Side-chain edits in a nanobody designed against a cupin barrel protein

The target is the Cupin 2 conserved barrel domain-containing protein of Candidatus Levybacteria bacterium RIFCSPLOWO2_01_FULL_36_13, possibly one domain of it: MAERIEKDGVLFAIIHRKDDWAEGLDFITPDELFLQVGTFWYEEGKRCKPHQHIFNKRPNHLTQECNIVLSGSLCVTLYDEGCEFRSVILNAGDLMVMIAGGHGFEILEPDTKIVECKNGPFISVEKDKKPILTYLCGQGAT

The starting nanobody, numbered sequentially along its chain, is: DVQLVESGGGLVQPGGSLRLSCAASESNFGRHNYAWYRQGPGEQRELVAVITMSGETKYADSVKGRFTISRDNAKNMVYLLMSNLRPEDTAVYYCNRLGSGPWGQGTQVTVSS

Computed backbone of the complex, before any changes:
């Protein structure tokens, strides 16, 4: 079962480990997210009826990501208002949906390959993201 | 800048044990991920073990089941307990924030048959 990473009532991320697979269709993201992620695992011979998506205008004002680790490993750190609050290790077969807040990652092994899916359109780096200034973390420092 | 000082290396027989220590002089130690690396003679530096701020760990396959990484956030310390040591574990061992440089001097571990 996928893990939800929440802090102060905000959903920051969802982790689906390689051992979390359920038979059938499993939508692991809440419906209101701008990026939807589901898994499906059917027996050989299952037929899914052909279909086509129709026009549907949706507001979309925050980039969300799904990172799928194909090989190797990755350490992902999550930030809330510039402060690290959780780090997780992802291995081959794991995926993580980045929903809110900031994140950074470090590659842990050679030959680490990751697919990243994001909602778009992409305009520019400057319009999409900003650096996290971690030296400003730590309320009460004097 | 972070300063990390490795200690606890030495000469040990095959099959022996050794505990390495890493003293970090930084604020917010508990919000950082740390790792042990090693570099053998004529080899490239390789990641040995990782411990996250959340306590998750990962090990290189070559040391899995023999080495244990741990941390003490009250003392700003990271440790590597090495058991059942083999000659191929001979290396300079380095502690650092995960993904960081520059490197310190390290601590030499020599496993002599």
């Amino acid at each position: 079962m996928a893990e939800r990473i929440e802090k102060d009532g905000v959903l920051f991320a969802i982790i689906h480990r390689k051992d979390d697979w359920a038979e059938g269709l499993d939508f692991i993201t809440p419906d209101e997210l701008f990026l939807q992620v589901g898994t499906f695992w059917y027996e050989e011979g299952k037929r899914c009826k052909p279909h086509q998506h129709i026009f549907n205008k949706r507001p979309n004002h925050l980039t969300q990501e799904c990172n799928i680790v194909l090989s190797g490993s990755l350490c992902v750190t999550l930030y809330d208002e510039g402060c690290e609050f959780r780090s997780v290790i992802l291995n081959a077969g794991d995926l993580m949906v980045m929903i809110a807040g900031g994140h950074g990652f470090e590659i842990l092994e050679p030959d680490t390959k990751i697919v990243e899916c994001k909602n778009g359109p992409f305009i520019s780096v400057e319009k999409d993201k900003k650096p996290i200034l971690t030296y400003l973390c730590g309320q009460g420092a004097t | 800048d972070v300063q990390l000082v490795e200690s606890g290396g030495g000469l040990v027989q095959p099959g022996g044990s050794l505990r390495l220590s890493c003293a970090a002089s930084e604020s917010n130690f508990g919000r950082h991920n740390y790792a042990w690396y090693r570099q053998g003679p004529g080899e490239q530096r390789e990641l040995v073990a990782v411990i996250t701020m959340s306590g998750e760990t990962k090990y290189a396959d070559s040391v899995k089941g023999r080495f244990t990484i741990s941390r003490d956030n009250a003392k700003n310390m990271v440790y590597l307990l090495m058991s059942n040591l083999r000659p191929e574990d001979t290396a300079v061992y380095y502690c650092n924030r995960l993904g960081s440089g520059p490197w310190g001097q390290g601590t030499q571990v020599t496993v002599s048959s």

All structures and binding effects are computed rather than measured, and may be mistaken.

For M53V, predicted binding to the target is far lower than for the starting design, the initial incumbent. In the binder's CDR2, M53 lies along the target strand formed by E84, F85, R86 and S87. The mutant has no reliable pose, but short, branched valine probably cannot cover this stretch as methionine does.

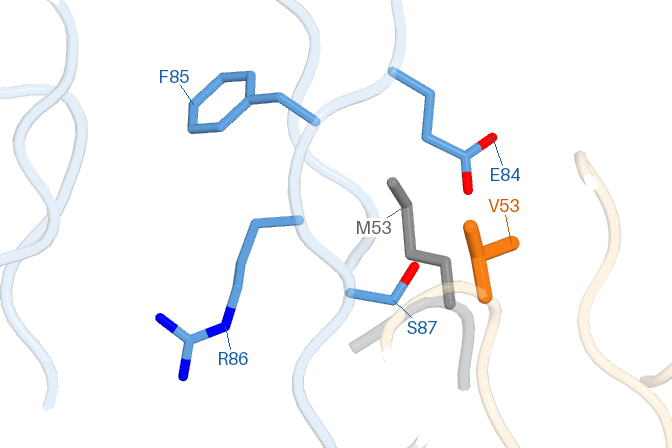
M53V beside target E84, F85, R86 and S87, with the old side chain gray, the new one orange and target residues blue. Dashes in these pictures mark polar contacts in a single prediction; only those that persist from model to model count as bonds in the text.

The M53W variant is predicted to bind the target much worse. Tryptophan offers ample nonpolar surface in place of methionine, yet no dependable pose emerges. Since a smaller and a larger residue both fare badly, the strand may need a flexible chain that follows its contour.

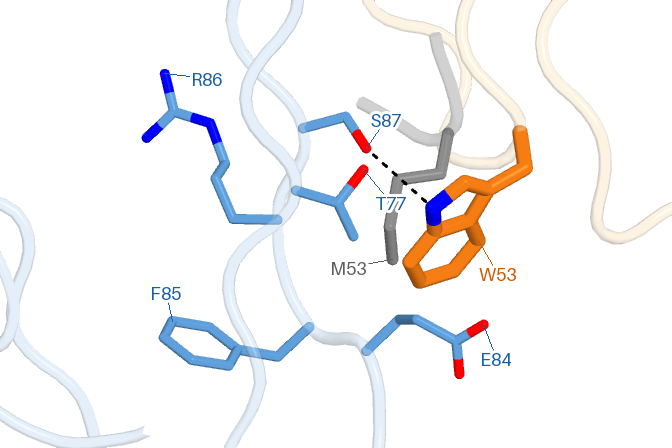
M53W with target T77 and E84 to S87.

If the binder is edited by N33Q+E56H, it is expected to bind far less strongly. In CDR1, N33 hydrogen-bonds to target T77 and S87. In CDR2, E56 forms a salt bridge with target R17, rests on V88 and hydrogen-bonds to the backbone of I89. Glutamine lengthens the amide's reach and histidine removes the negative charge, but the mutant's placement is uncertain and either edit could be responsible.

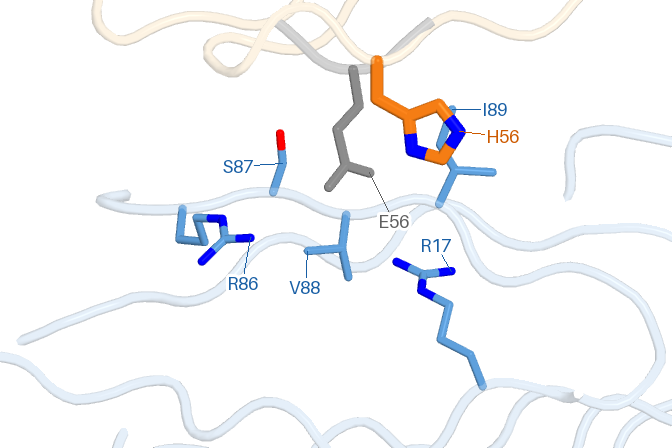
E56H with target R17 and R86 to I89.

N33L greatly destabilizes the predicted complex. Leucine is close to asparagine in size but cannot hydrogen-bond to the hydroxyls of target T77 and S87. Although no trustworthy pose is found, this single edit suggests that the site needs polar groups in the right position.

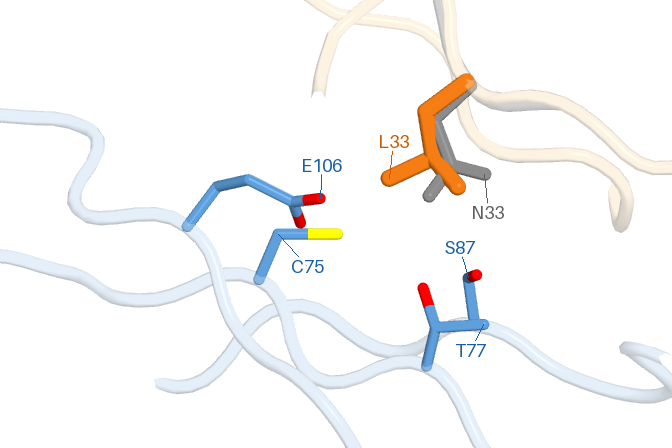
N33L laid onto the incumbent's pose, with target C75, T77, S87 and E106.

For H32R+T57F, predicted binding is about steady. In CDR1, H32 only grazes target E84, whereas arginine forms a salt bridge with it. Position 57 in CDR2 just brushes target I89 as either threonine or phenylalanine. The new charge pair brings no evident net gain, and neither edit is kept.

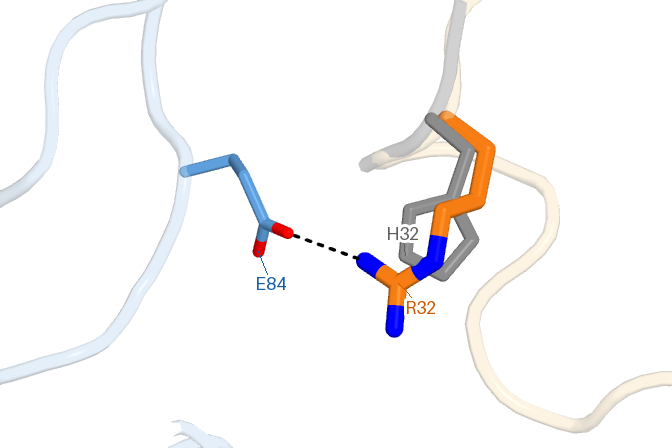
H32R with target E84.

The V50Y+K58S variant is predicted to bind much worse. Both positions are in CDR2, where V50 lightly touches target I89 and L108. K58 does more, packing against target S73, I89 and E109, hydrogen-bonding to N91 and pairing its charge with E109. The mutant cannot be placed reliably. Serine is probably too short for lysine's role, and tyrosine may crowd the interface.

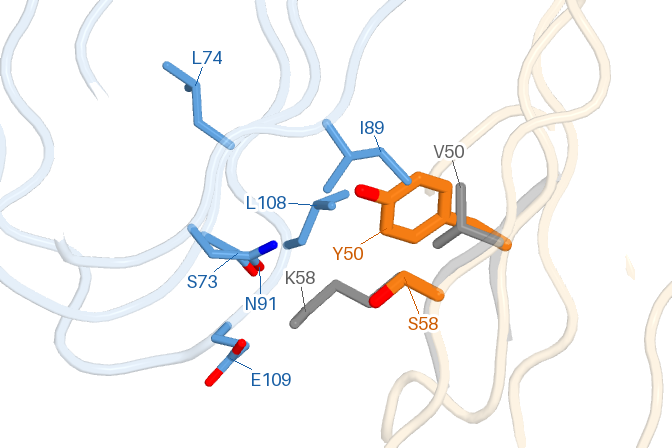
K58S and V50Y laid onto the incumbent's pose, with target S73, L74, I89, N91, L108 and E109.

Edited by V50I+T57S, the binder is expected to hold the target far less strongly. These conservative edits add a methyl group near target I89 and L108 and remove one near I89. Both original residues make only marginal contact, and the mutant has no settled pose, so the contacts do not explain so large a loss.

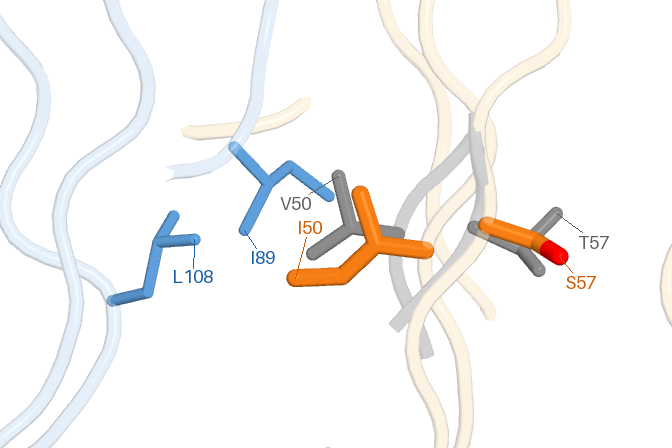
V50I and T57S with target I89 and L108.

V50Y+L98V destabilizes the predicted complex. In CDR3, L98 packs against target C75, E106 and L108, a patch that the shorter valine may struggle to reach. The pose is again uncertain and the edits cannot be separated, though every mutant that enlarges binder V50 has lost ground.

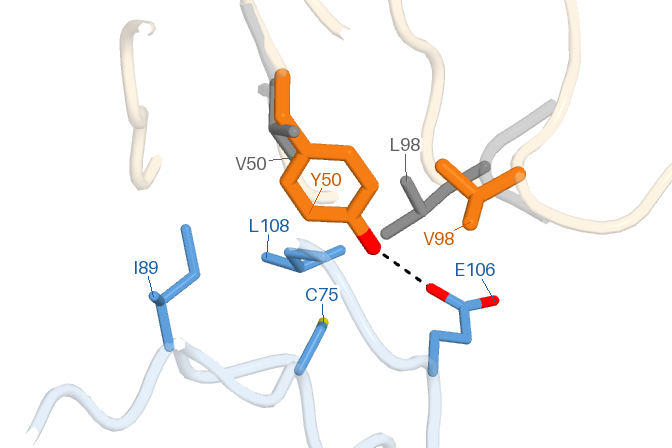
V50Y and L98V with target C75, I89, E106 and L108.

For S54P, computed binding is far lower. S54 in CDR2 hydrogen-bonds to the backbone of target S87. Proline has neither a hydroxyl nor a backbone NH to donate, and it restricts the loop's shape. Either effect could explain the loss, but there is no dependable pose to distinguish them.

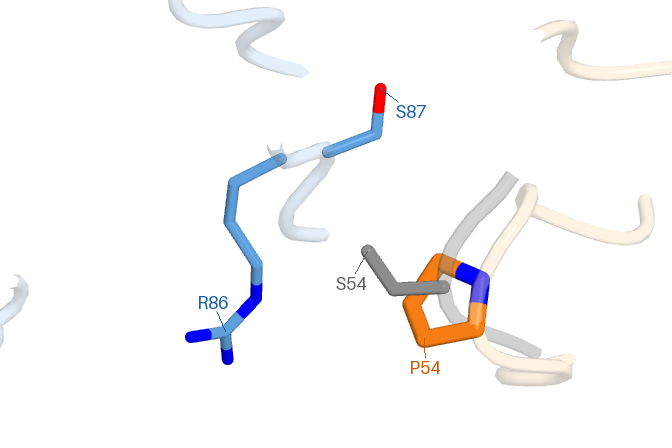
S54P with target R86 and S87.

The M53Y variant is predicted to bind much worse. A rigid ring again replaces the methionine lying along target E84 to S87, and no convincing pose results. Together with valine and tryptophan, tyrosine supports the inference that this position needs a long, slender, flexible side chain.

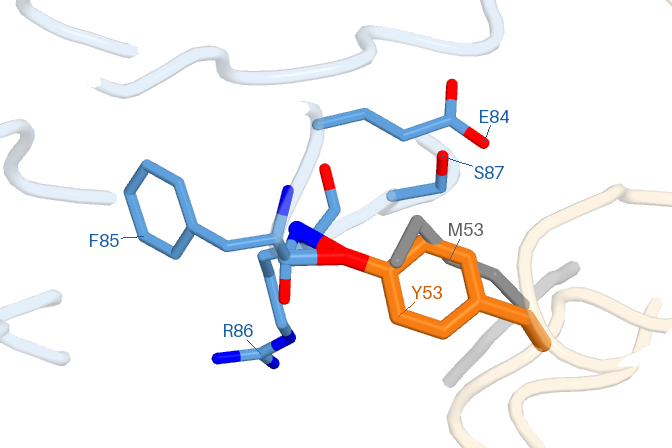
M53Y with target E84 to S87.

If the binder is edited by K58W, it is expected to bind more strongly. Lysine's salt bridge with target E109 and hydrogen bond to N91 disappear. Tryptophan keeps the packing against S73, I89 and E109, extends it to L108 and hydrogen-bonds to S73. Covering the nonpolar I89 and L108 with a broad ring appears to be worth more than the charge pair. This mutant becomes the incumbent.

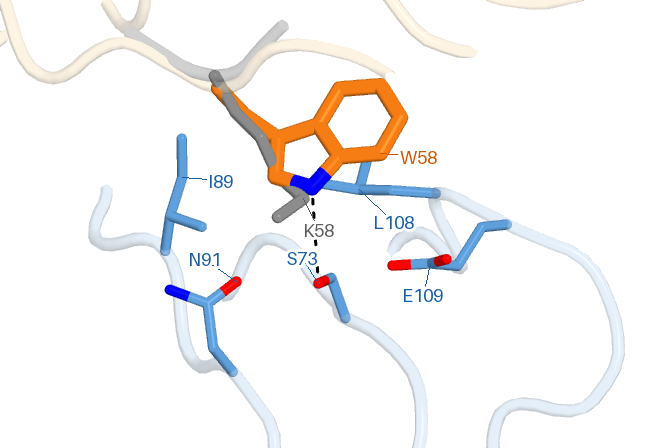
K58W with target S73, I89, N91, L108 and E109.

H32K+G99D stabilizes the predicted complex. H32 has no persistent target contact in the incumbent, while lysine forms a salt bridge with E84. In CDR3, G99 scarcely touches target E106, and aspartate puts a like charge beside it, which would ordinarily be unfavorable. The salt bridge is a tempting explanation, but arginine made one too without net gain, and neither edit is tested alone. Both join K58W in the new incumbent.

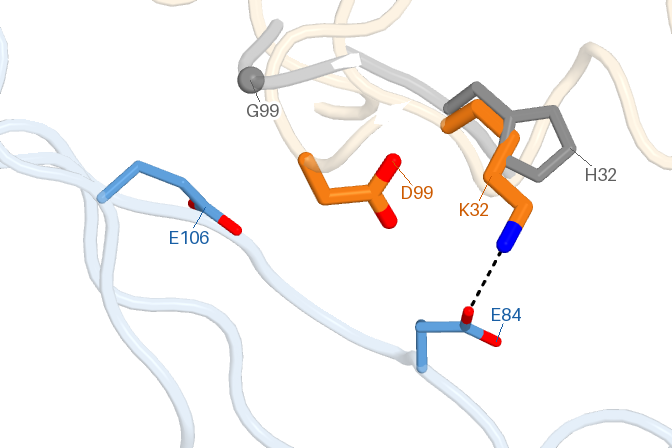
G99D and H32K with target E84 and E106.

For N33S+T57A, predicted binding is lower. Serine loses asparagine's hydrogen bonds to target T77 and S87 and only grazes S87, while position 57 remains in slight contact with I89. Elsewhere, binder E56 gains packing on I89 but loses its packing on V88 and a salt bridge that it makes with target R86 in the incumbent. Binder D99 also no longer sits close to E106. Serine seems too short despite being polar, although T57A may contribute. The incumbent stands.

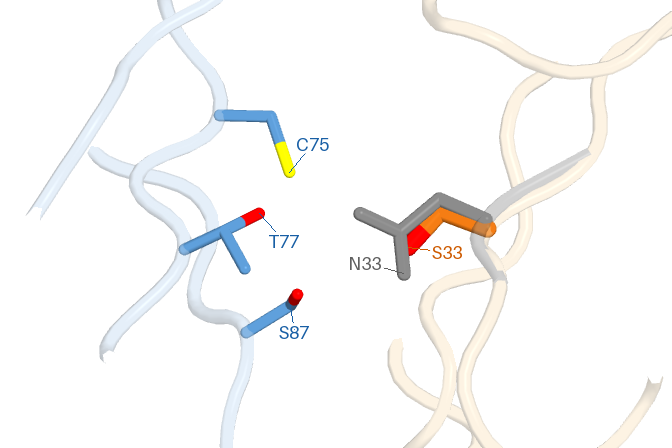
N33S with target C75, T77 and S87.

The N33D+L98N variant is predicted to bind much worse. Aspartate keeps the shape of N33 but lacks its side-chain hydrogen-bond donor and brings a charge to target T77 and S87. Asparagine at 98 puts a polar amide where leucine packs against target C75, E106 and L108. Both edits plausibly hurt, but no reliable pose shows how, and neither is kept.

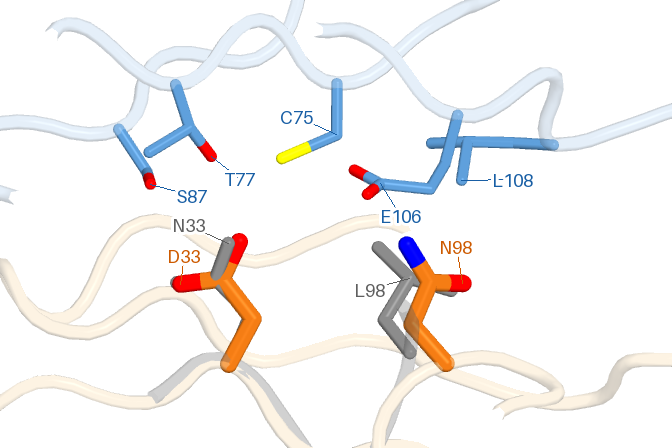
L98N and N33D laid onto the incumbent's pose, with target C75, T77, S87, E106 and L108.

Edited by G55L, the binder is expected to bind more strongly. Neither glycine nor leucine at this CDR2 position makes lasting contact with the target, but nearby binder T52 gains a hydrogen bond to the backbone of target S87. The benefit may therefore be indirect, with leucine favoring a loop shape that sits better against the strand. The edit is carried forward.

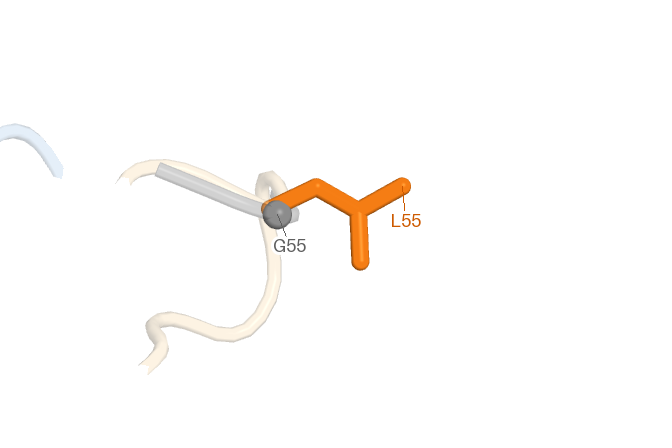
G55L, with no target residue close enough to be drawn.

The best design overall combines H32K+G55L+K58W+G99D. It is predicted to bind far better than the starting nanobody, with moderate confidence in its modelled interface. Its sequence is: DVQLVESGGGLVQPGGSLRLSCAASESNFGRKNYAWYRQGPGEQRELVAVITMSLETWYADSVKGRFTISRDNAKNMVYLLMSNLRPEDTAVYYCNRLDSGPWGQGTQVTVSS

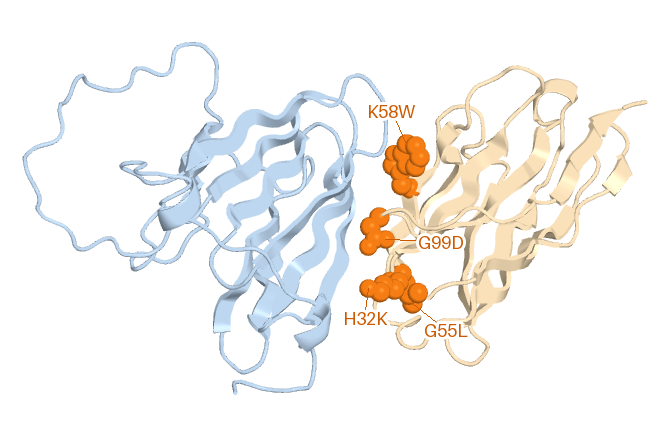
The final complex, with the target pale blue, the binder pale orange and the side chains that differ from the start as orange spheres.

The predictions favor a binder whose CDR2 fits closely along the target strand from E84 to I89. This means flexible methionine at 53, hydrogen bonds from T52 and S54 to the backbone of target S87, and an acidic E56 facing target R17 and R86. Leucine is preferred to glycine at 55, apparently for its effect on the loop. In CDR1, asparagine at 33 suits target T77 and S87, and the basic R31 and K32 pair with target E84. Around target L108 the favored side chains are largely nonpolar: W58 also covers I89 and hydrogen-bonds to S73, L98 reaches C75 and E106, and framework L47 adds packing. D99 is accommodated against target E106, though its own value is unresolved.

The predictions argue most directly against valine or aromatic rings at binder position 53, proline at 54 and leucine at 33. On the weaker evidence of paired edits, they also discourage other replacements of N33, enlarging V50, removing the charge of E56, serine at 58, and a shorter or polar residue at 98.